# Minibinder design against a Pinctada maxima Kunitz protein

The target is BPTI/Kunitz domain-containing protein 1 from Pinctada maxima.

Target sequence: KYPPGPIYPHRPIYPIQPVYPDHCPGVCYIACPNGNIHDRNGCPICRCRPDECTLPRKIGPCRASIPRYYFNFVTKRCELFFWGGCQPNKNNFETIYDCQGYCGYAERRYPYPYVKRTY

Starting binder sequence: SREEEEEKFRSILESLRNTLEAGDDEDLRDLIRKLRRMEETRRVLRNNPELRRQFEEIVREHERRMRER

Predicted structure:
């Protein structure tokens, strides 16, 4: 389920449903200080990324080596790190799915159906 | 269970691809090293050739990038 907010009159405004799944629907008009969360298909949804997702990974002072996930705000992706086992911050998830559900997925650009762009 | 271990490892592979795309070569090297020491990883790679292939592809791409530096 991915209802867009009011989309723009700049696109065809037919009442007919979107034609294809390889383009993202528009996003609602809300101001998200940390950007919108992206869904599994790499499309933004009408939810703001929580502030916790901007925290740096925190290994902590303990000497365990426990695999956990954090959202890397630079890459906009959930990434693995090895946590020390104590004193976590809130950017520390047991599964990548928990991290992605809370902080979002990365934008999907390749190899899916679009002409690859070099930016 | 075996299925749960494989599902967790698929998550690990996705994360490793993300680190590879980020270009954090030192982090990726450290992650690969630590992962290989885990018994769960050894079991998954022994028991699932497809997941082993995917892991090895990530390692090969990482090594290729290190050689180009």
């Amino acid at each position: 389920k991915y209802p867009p907010g009011p989309i723009y009159p700049h696109r065809p405004i037919y009442p007919i449903q979107p034609v294809y799944p390889d383009h993202c629907p528009g996003v609602c008009y809300i101001a998200c200080p940390n950007g919108n969360i992206h869904d599994r298909n790499g499309c933004p949804i009408c939810r703001c990324r929580p502030d916790e997702c901007t925290l740096p990974r925190k290994i902590g002072p303990c000497r365990a080596s426990i695999p956990r996930y954090y959202f890397n705000f630079v890459t906009k992706r959930c990434e693995l790190f090895f946590w020390g086992g104590c004193q976590p911050n809130k950017n520390n998830f047991e599964t990548i799915y928990d991290c992605q559900g809370y902080c979002g997925y990365a934008e999907r650009r390749y190899p899916y159906p679009y002409v690859k762009r070099t930016y | 269970s075996r299925e749960e271990e494989e599902e967790k490892f698929r998550s690990i592979l996705e994360s490793l691809r993300n680190t590879l795309e980020a270009g954090d070569d030192e982090d990726l090297r450290d992650l690969i090293r630590k992962l290989r020491r885990m018994e769960e990883t050894r079991r998954v790679l022994r028991n699932n050739p497809e997941l082993r292939r995917q892991f090895e592809e990530i390692v090969r791409e990482h090594e290729r990038r290190m050689r180009e530096r």

All structures and binding outcomes here are computed predictions, not measurements from an assay.

Variant 1. E14L and K34L are made together in the starting design, where Glu14 in the first helix touches target Ile96 and hydrogen-bonds to Gln100, and Lys34 in the second helix rests against target Phe82. In the prediction, the pair seems to diminish affinity greatly and is dropped. No reliable bound arrangement emerges, so contacts cannot explain the loss, and neither substitution can be singled out.

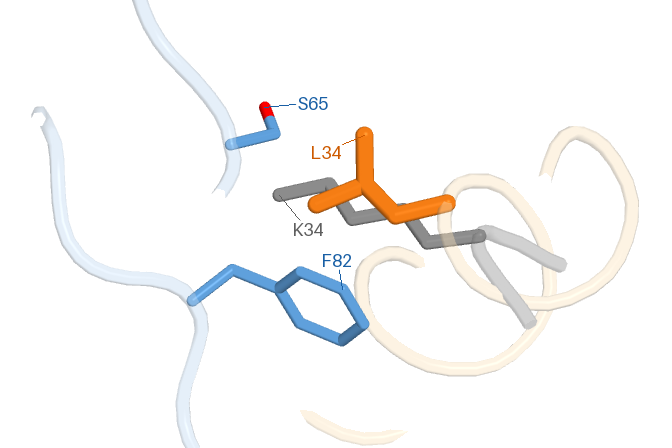
K34L is shown with the old side chain in gray, the new one in orange, and target Ser65 and Phe82 in blue. Throughout, dashed lines are the polar contacts of just the one model drawn; some don't hold up in repeat predictions, and the text doesn't count them.

Variant 2. N18Y replaces a first-helix asparagine that lies against target Arg77 and hydrogen-bonds to the Cys78 backbone. It is expected to leave binding about as is, and the starting design remains the current lead. The binder shifts, bringing Tyr18 onto target Ile96. Binder Lys8 gains a salt bridge with target Glu94 while binder Glu21 loses its bridge to Arg77, so gains and losses may cancel.

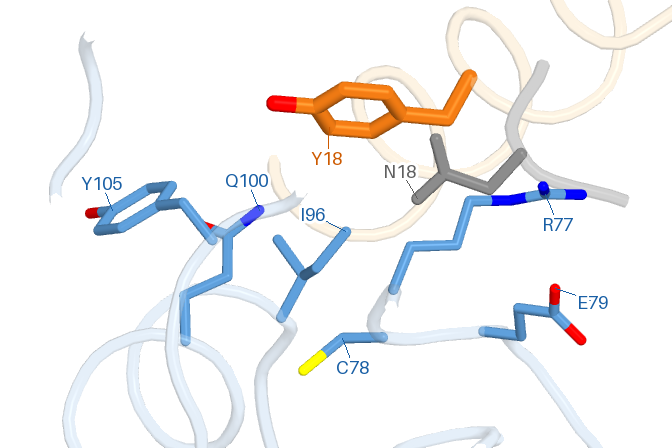
N18Y is shown with target Arg77, Cys78, Ile96 and Gln100.

Variant 3. S11V changes a first-helix serine that touches target Ile96. The prediction is probably a worse binder, so serine stays. The binder cannot be placed with confidence, leaving no contacts to interpret. Valine's lack of a polar group or its poor fit to helices might contribute.

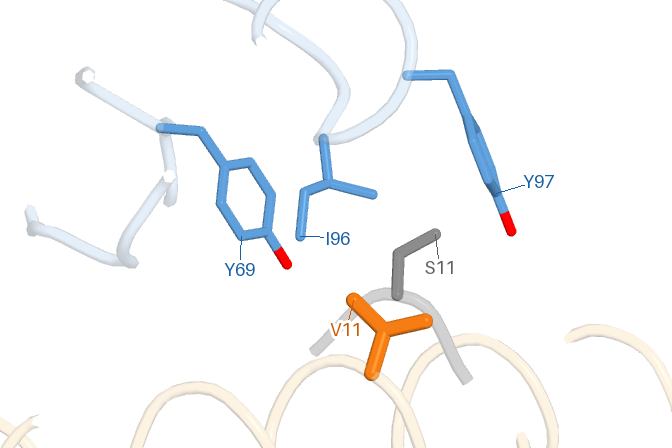
S11V is shown with target Tyr69, Ile96 and Tyr97.

Variant 4. S11Y puts an aromatic ring at the same position beside target Ile96. As modelled, it seems to diminish affinity and is set aside. Again the bound arrangement is uncertain. Together with valine, this suggests that the site accommodates bulky, largely nonpolar side chains poorly.

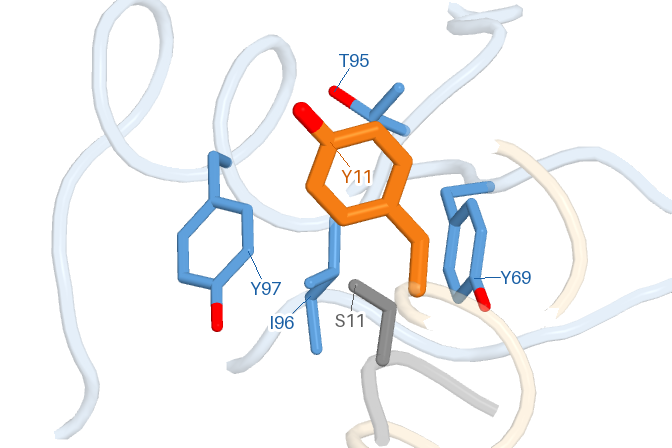
S11Y is shown with target Tyr69, Thr95, Ile96 and Tyr97.

Variant 5. E14Q removes the charge from binder Glu14, which contacts target Ile96 and hydrogen-bonds to Gln100. It is expected to improve binding slightly and becomes the current lead. Gln14 keeps only the Ile96 contact as the binder shifts. Binder Lys8 pairs with target Glu94 and binder Ser11 bonds to the Ile96 backbone, while binder Asn18 leaves target Arg77 and Cys78. The small gain may come from this repositioning more than from the amide itself.

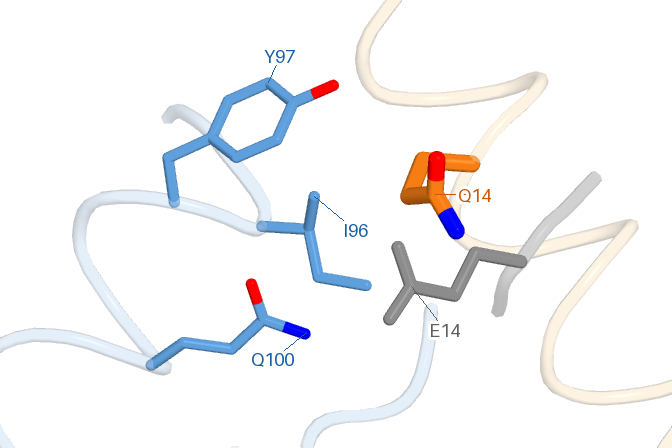
E14Q is shown with target Ile96, Tyr97 and Gln100.

Variant 6. A22F enlarges an alanine at the end of the binder's first helix that only grazes target Arg77 and Arg109. The computed result is probably a worse binder, and Ala22 is retained. There is no dependable complex to explain why, though a large ring may be hard to fit beside these arginines.

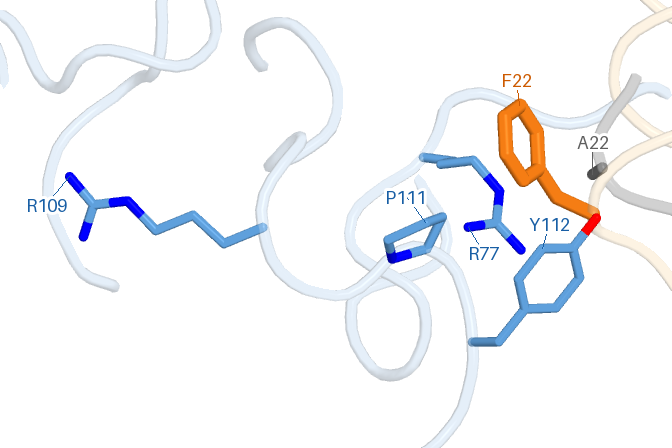
A22F is shown with target Arg77, Arg109, Pro111 and Tyr112.

Variant 7. S11E and N18Y are combined. In the current lead, Ser11 touches target Thr95 and Tyr97 and hydrogen-bonds to Tyr69 and the Ile96 backbone, while binder Asn18 only brushes target Ile96 and Gln100. The pair seems to enhance predicted affinity, and both join E14Q in the current lead. Glu11 keeps the backbone bond and lies along target Ile96 and Tyr97, and Tyr18 settles against target Arg77. The binder shifts, so that its Gln14 bonds to target Gln100 and its Ser15 meets target Glu79 and Leu80, although its Lys8 and Asp24 lose their salt bridges. An aromatic ring is a plausible partner for arginine, but N18Y alone is neutral in the starting design and S11E is untested alone, so neither can take the credit.

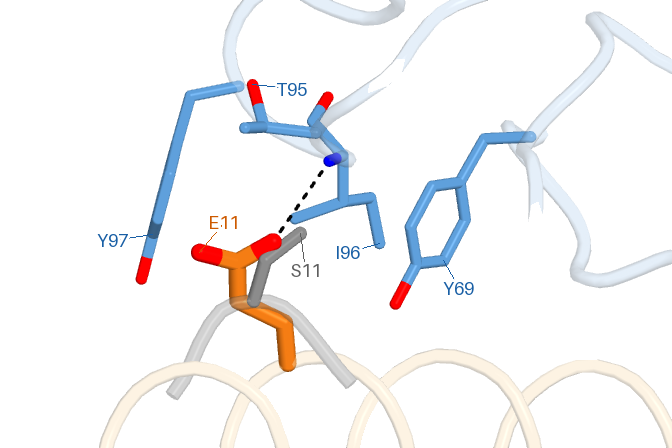
S11E is shown with target Tyr69, Thr95, Ile96 and Tyr97.

Variant 8. Y18E exchanges the ring resting against target Arg77 for an acid. It is expected to weaken binding and is not kept. Glu18 makes only glancing contacts and no salt bridge with Arg77. Binder Asp24, Asp25 and Glu26 gain salt bridges, but binder Glu11 and Gln14 lose their hydrogen bonds to target Ile96 and Gln100. The ring may help seat the helix in a way that opposite charge alone does not.

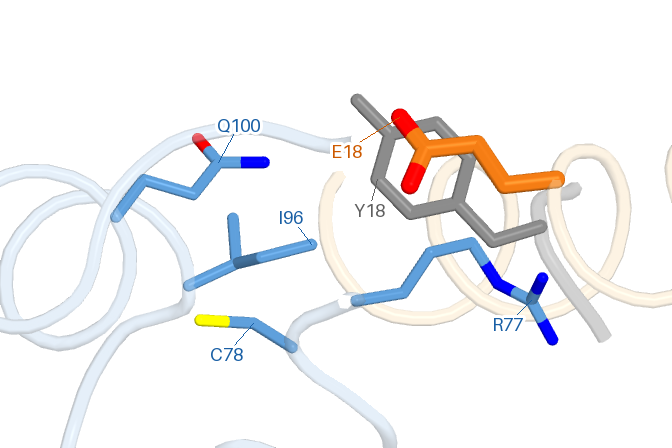
Y18E is shown with target Arg77, Cys78, Ile96 and Gln100.

Variant 9. Q14W and G23Y add two aromatic side chains. Binder Gln14 touches target Ile96 and bonds to Gln100, while Gly23, in the loop between the binder's first two helices, has no lasting target contact. The prediction points to a probably worse binder, and neither is carried forward. The binder moves, with Trp14 reaching target Pro4, Gly5, Pro6 and Tyr97, and Tyr23 touching target Glu79 and bonding to the Leu80 backbone. Binder Glu11 no longer lies against Ile96 and Tyr97. The new contacts may displace more useful ones, though which substitution is responsible is unresolved.

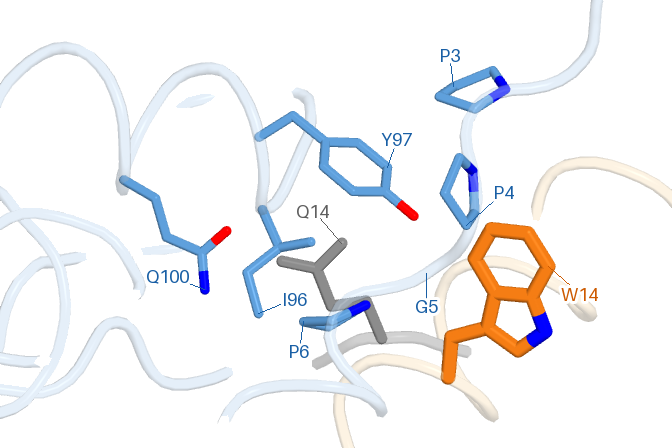
Q14W is shown with target Pro4, Gly5, Pro6, Ile96, Tyr97 and Gln100.

Variant 10. S15T adds a methyl group to a first-helix serine that sits against target Tyr69, Glu79 and Leu80 and hydrogen-bonds to the Leu80 backbone. It seems to diminish computed affinity sharply, so Ser15 stays. Thr15 still touches Tyr69 and Glu79 but loses Leu80, and binder Glu11 loses its bond to the target's Ile96 backbone. The space is likely too tight for a branched side chain.

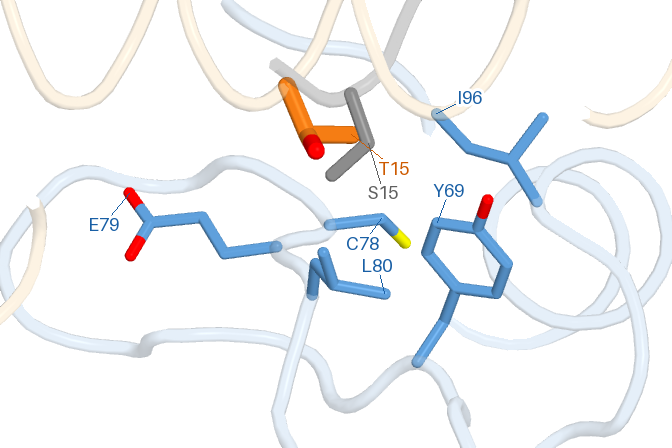
S15T is shown with target Tyr69, Glu79, Leu80 and Ile96.

Variant 11. D27E lengthens the second-helix aspartate that forms a salt bridge with target Arg57. It is expected to weaken binding, and the current lead is unchanged. Glu27 keeps the bridge, but binder Leu35 comes away from target Leu80 and binder Ser15 from target Glu79. Holding the same bridge with a longer side chain may disturb the packing nearby.

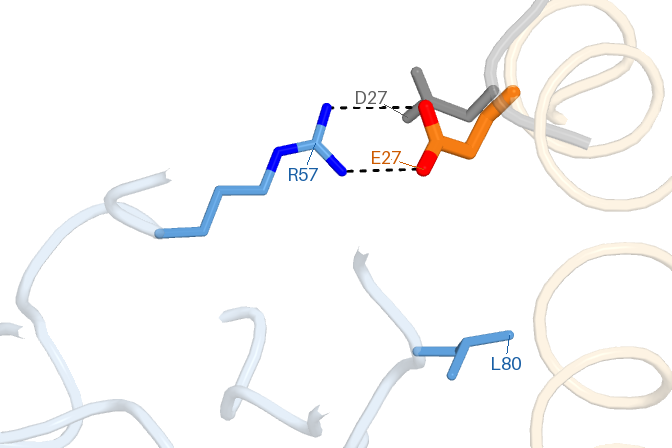
D27E is shown with target Arg57 and Leu80.

Variant 12. E21D shortens the first-helix glutamate that forms a salt bridge with target Arg77. By prediction this is probably a much worse binder, and it is discarded. Asp21 loses the bridge and merely skims target Arg109, while binder Ile12 loses its contacts with target Tyr69 and Leu80. Since the charge is unchanged, glutamate's reach is the likely difference.

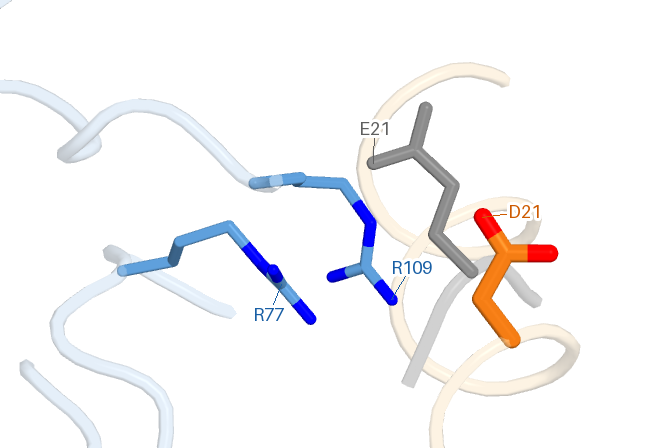
E21D is shown with target Arg77 and Arg109.

Variant 13. Y18E and E21Q replace both the ring against target Arg77 and the acid paired with it. In the model they seem to diminish affinity greatly, and neither is kept. The binder shifts, leaving Glu18 with marginal contacts and Gln21 with none that persists. Binder Asp24 takes up Arg77, but binder Glu26 approaches the like charge of target Glu79. The loss exceeds that of Y18E alone, suggesting that the charge at position 21 matters and that an acid at 18 cannot stand in for it.

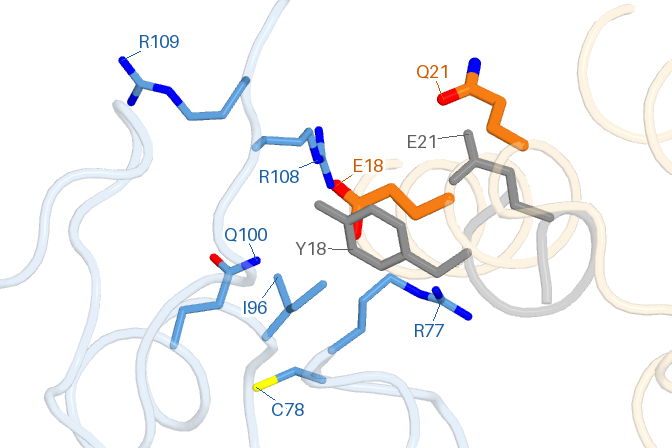
Y18E and E21Q are shown with target Arg77, Ile96, Gln100 and Arg108.

Variant 14. E11D shortens the binder glutamate that lies along target Ile96 and Tyr97 and bonds to the Ile96 backbone. It is expected to weaken binding, so Glu11 stays. Asp11 touches the same residues but trades that bond for one to Tyr97 and a backbone bond to target Tyr69, while binder Gln14 loses its bond to target Gln100. The longer acid may be better able to reach the Ile96 backbone without disturbing its neighbours.

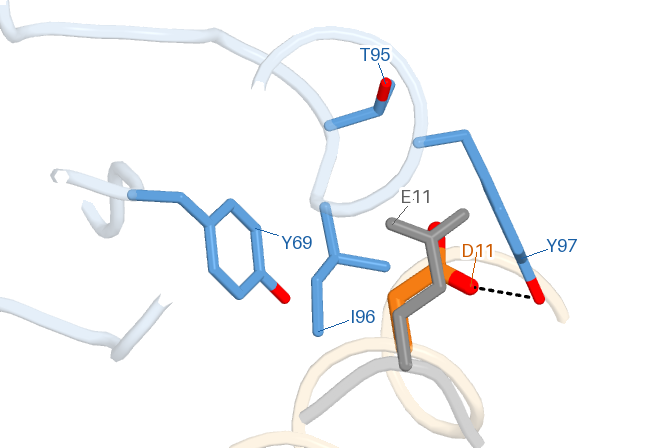
E11D is shown with target Tyr69, Thr95, Ile96 and Tyr97.

Variant 15. S15A removes the hydroxyl from binder Ser15, which contacts target Tyr69, Glu79 and Leu80 and bonds to the Leu80 backbone. The prediction is probably a much better binder, and it becomes the current lead. Ala15 keeps the same neighbours without the hydrogen bond. Alanine favors helices and avoids the cost of burying a polar group, which may outweigh the lost bond. Taken with threonine, this suggests a snug site suited to a small nonpolar side chain.

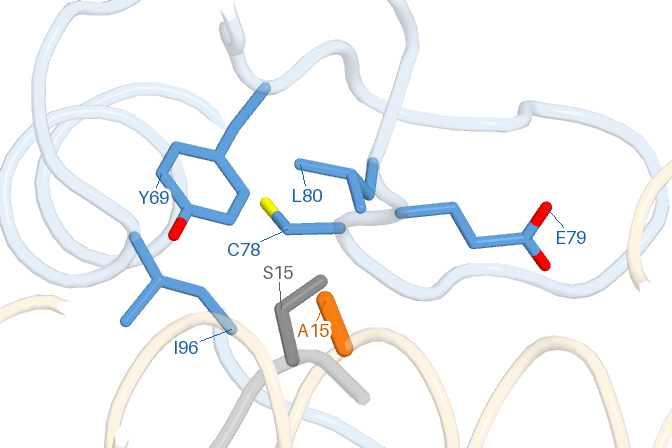
S15A is shown with target Tyr69, Glu79, Leu80 and Ile96.

The best design overall is variant 15, carrying S11E, E14Q, S15A and N18Y. It is predicted to bind far better than the starting design, with a confidently modelled interface.

Final binder sequence: SREEEEEKFREILQALRYTLEAGDDEDLRDLIRKLRRMEETRRVLRNNPELRRQFEEIVREHERRMRER

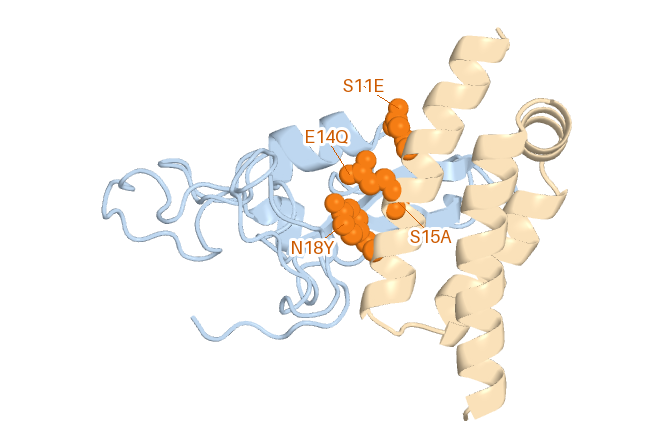
The final complex is shown with the target in pale blue, the binder in pale orange, and the side chains that differ from the start as orange spheres.

The predictions favor a first helix seated closely against target Tyr69, Leu80 and Ile96. The clearest preference is for alanine at binder position 15, with Ile12 also contacting target Tyr69 and Leu80. At position 11, glutamate reaches the Ile96 backbone and is preferred to aspartate. At 14, glutamine beside target Ile96 and Gln100 has a slight edge over glutamate. Target Arg77 is best served by tyrosine at binder position 18 together with glutamate at 21.

On the second helix, the predictions favor aspartate at 27 opposite target Arg57. Binder Leu31, Lys34, Leu35 and the following Met38 cover the nonpolar surface of target Pro67, Leu80 and Phe82, although no variant isolates their contributions.

The predictions disfavor threonine at binder position 15, valine or tyrosine at 11, glutamate at 18, phenylalanine at 22, and the pairs E14L with K34L and Q14W with G23Y. They also disfavor changing the length of the acids at 11, 21 and 27, where this target appears to need a particular reach from the side chain.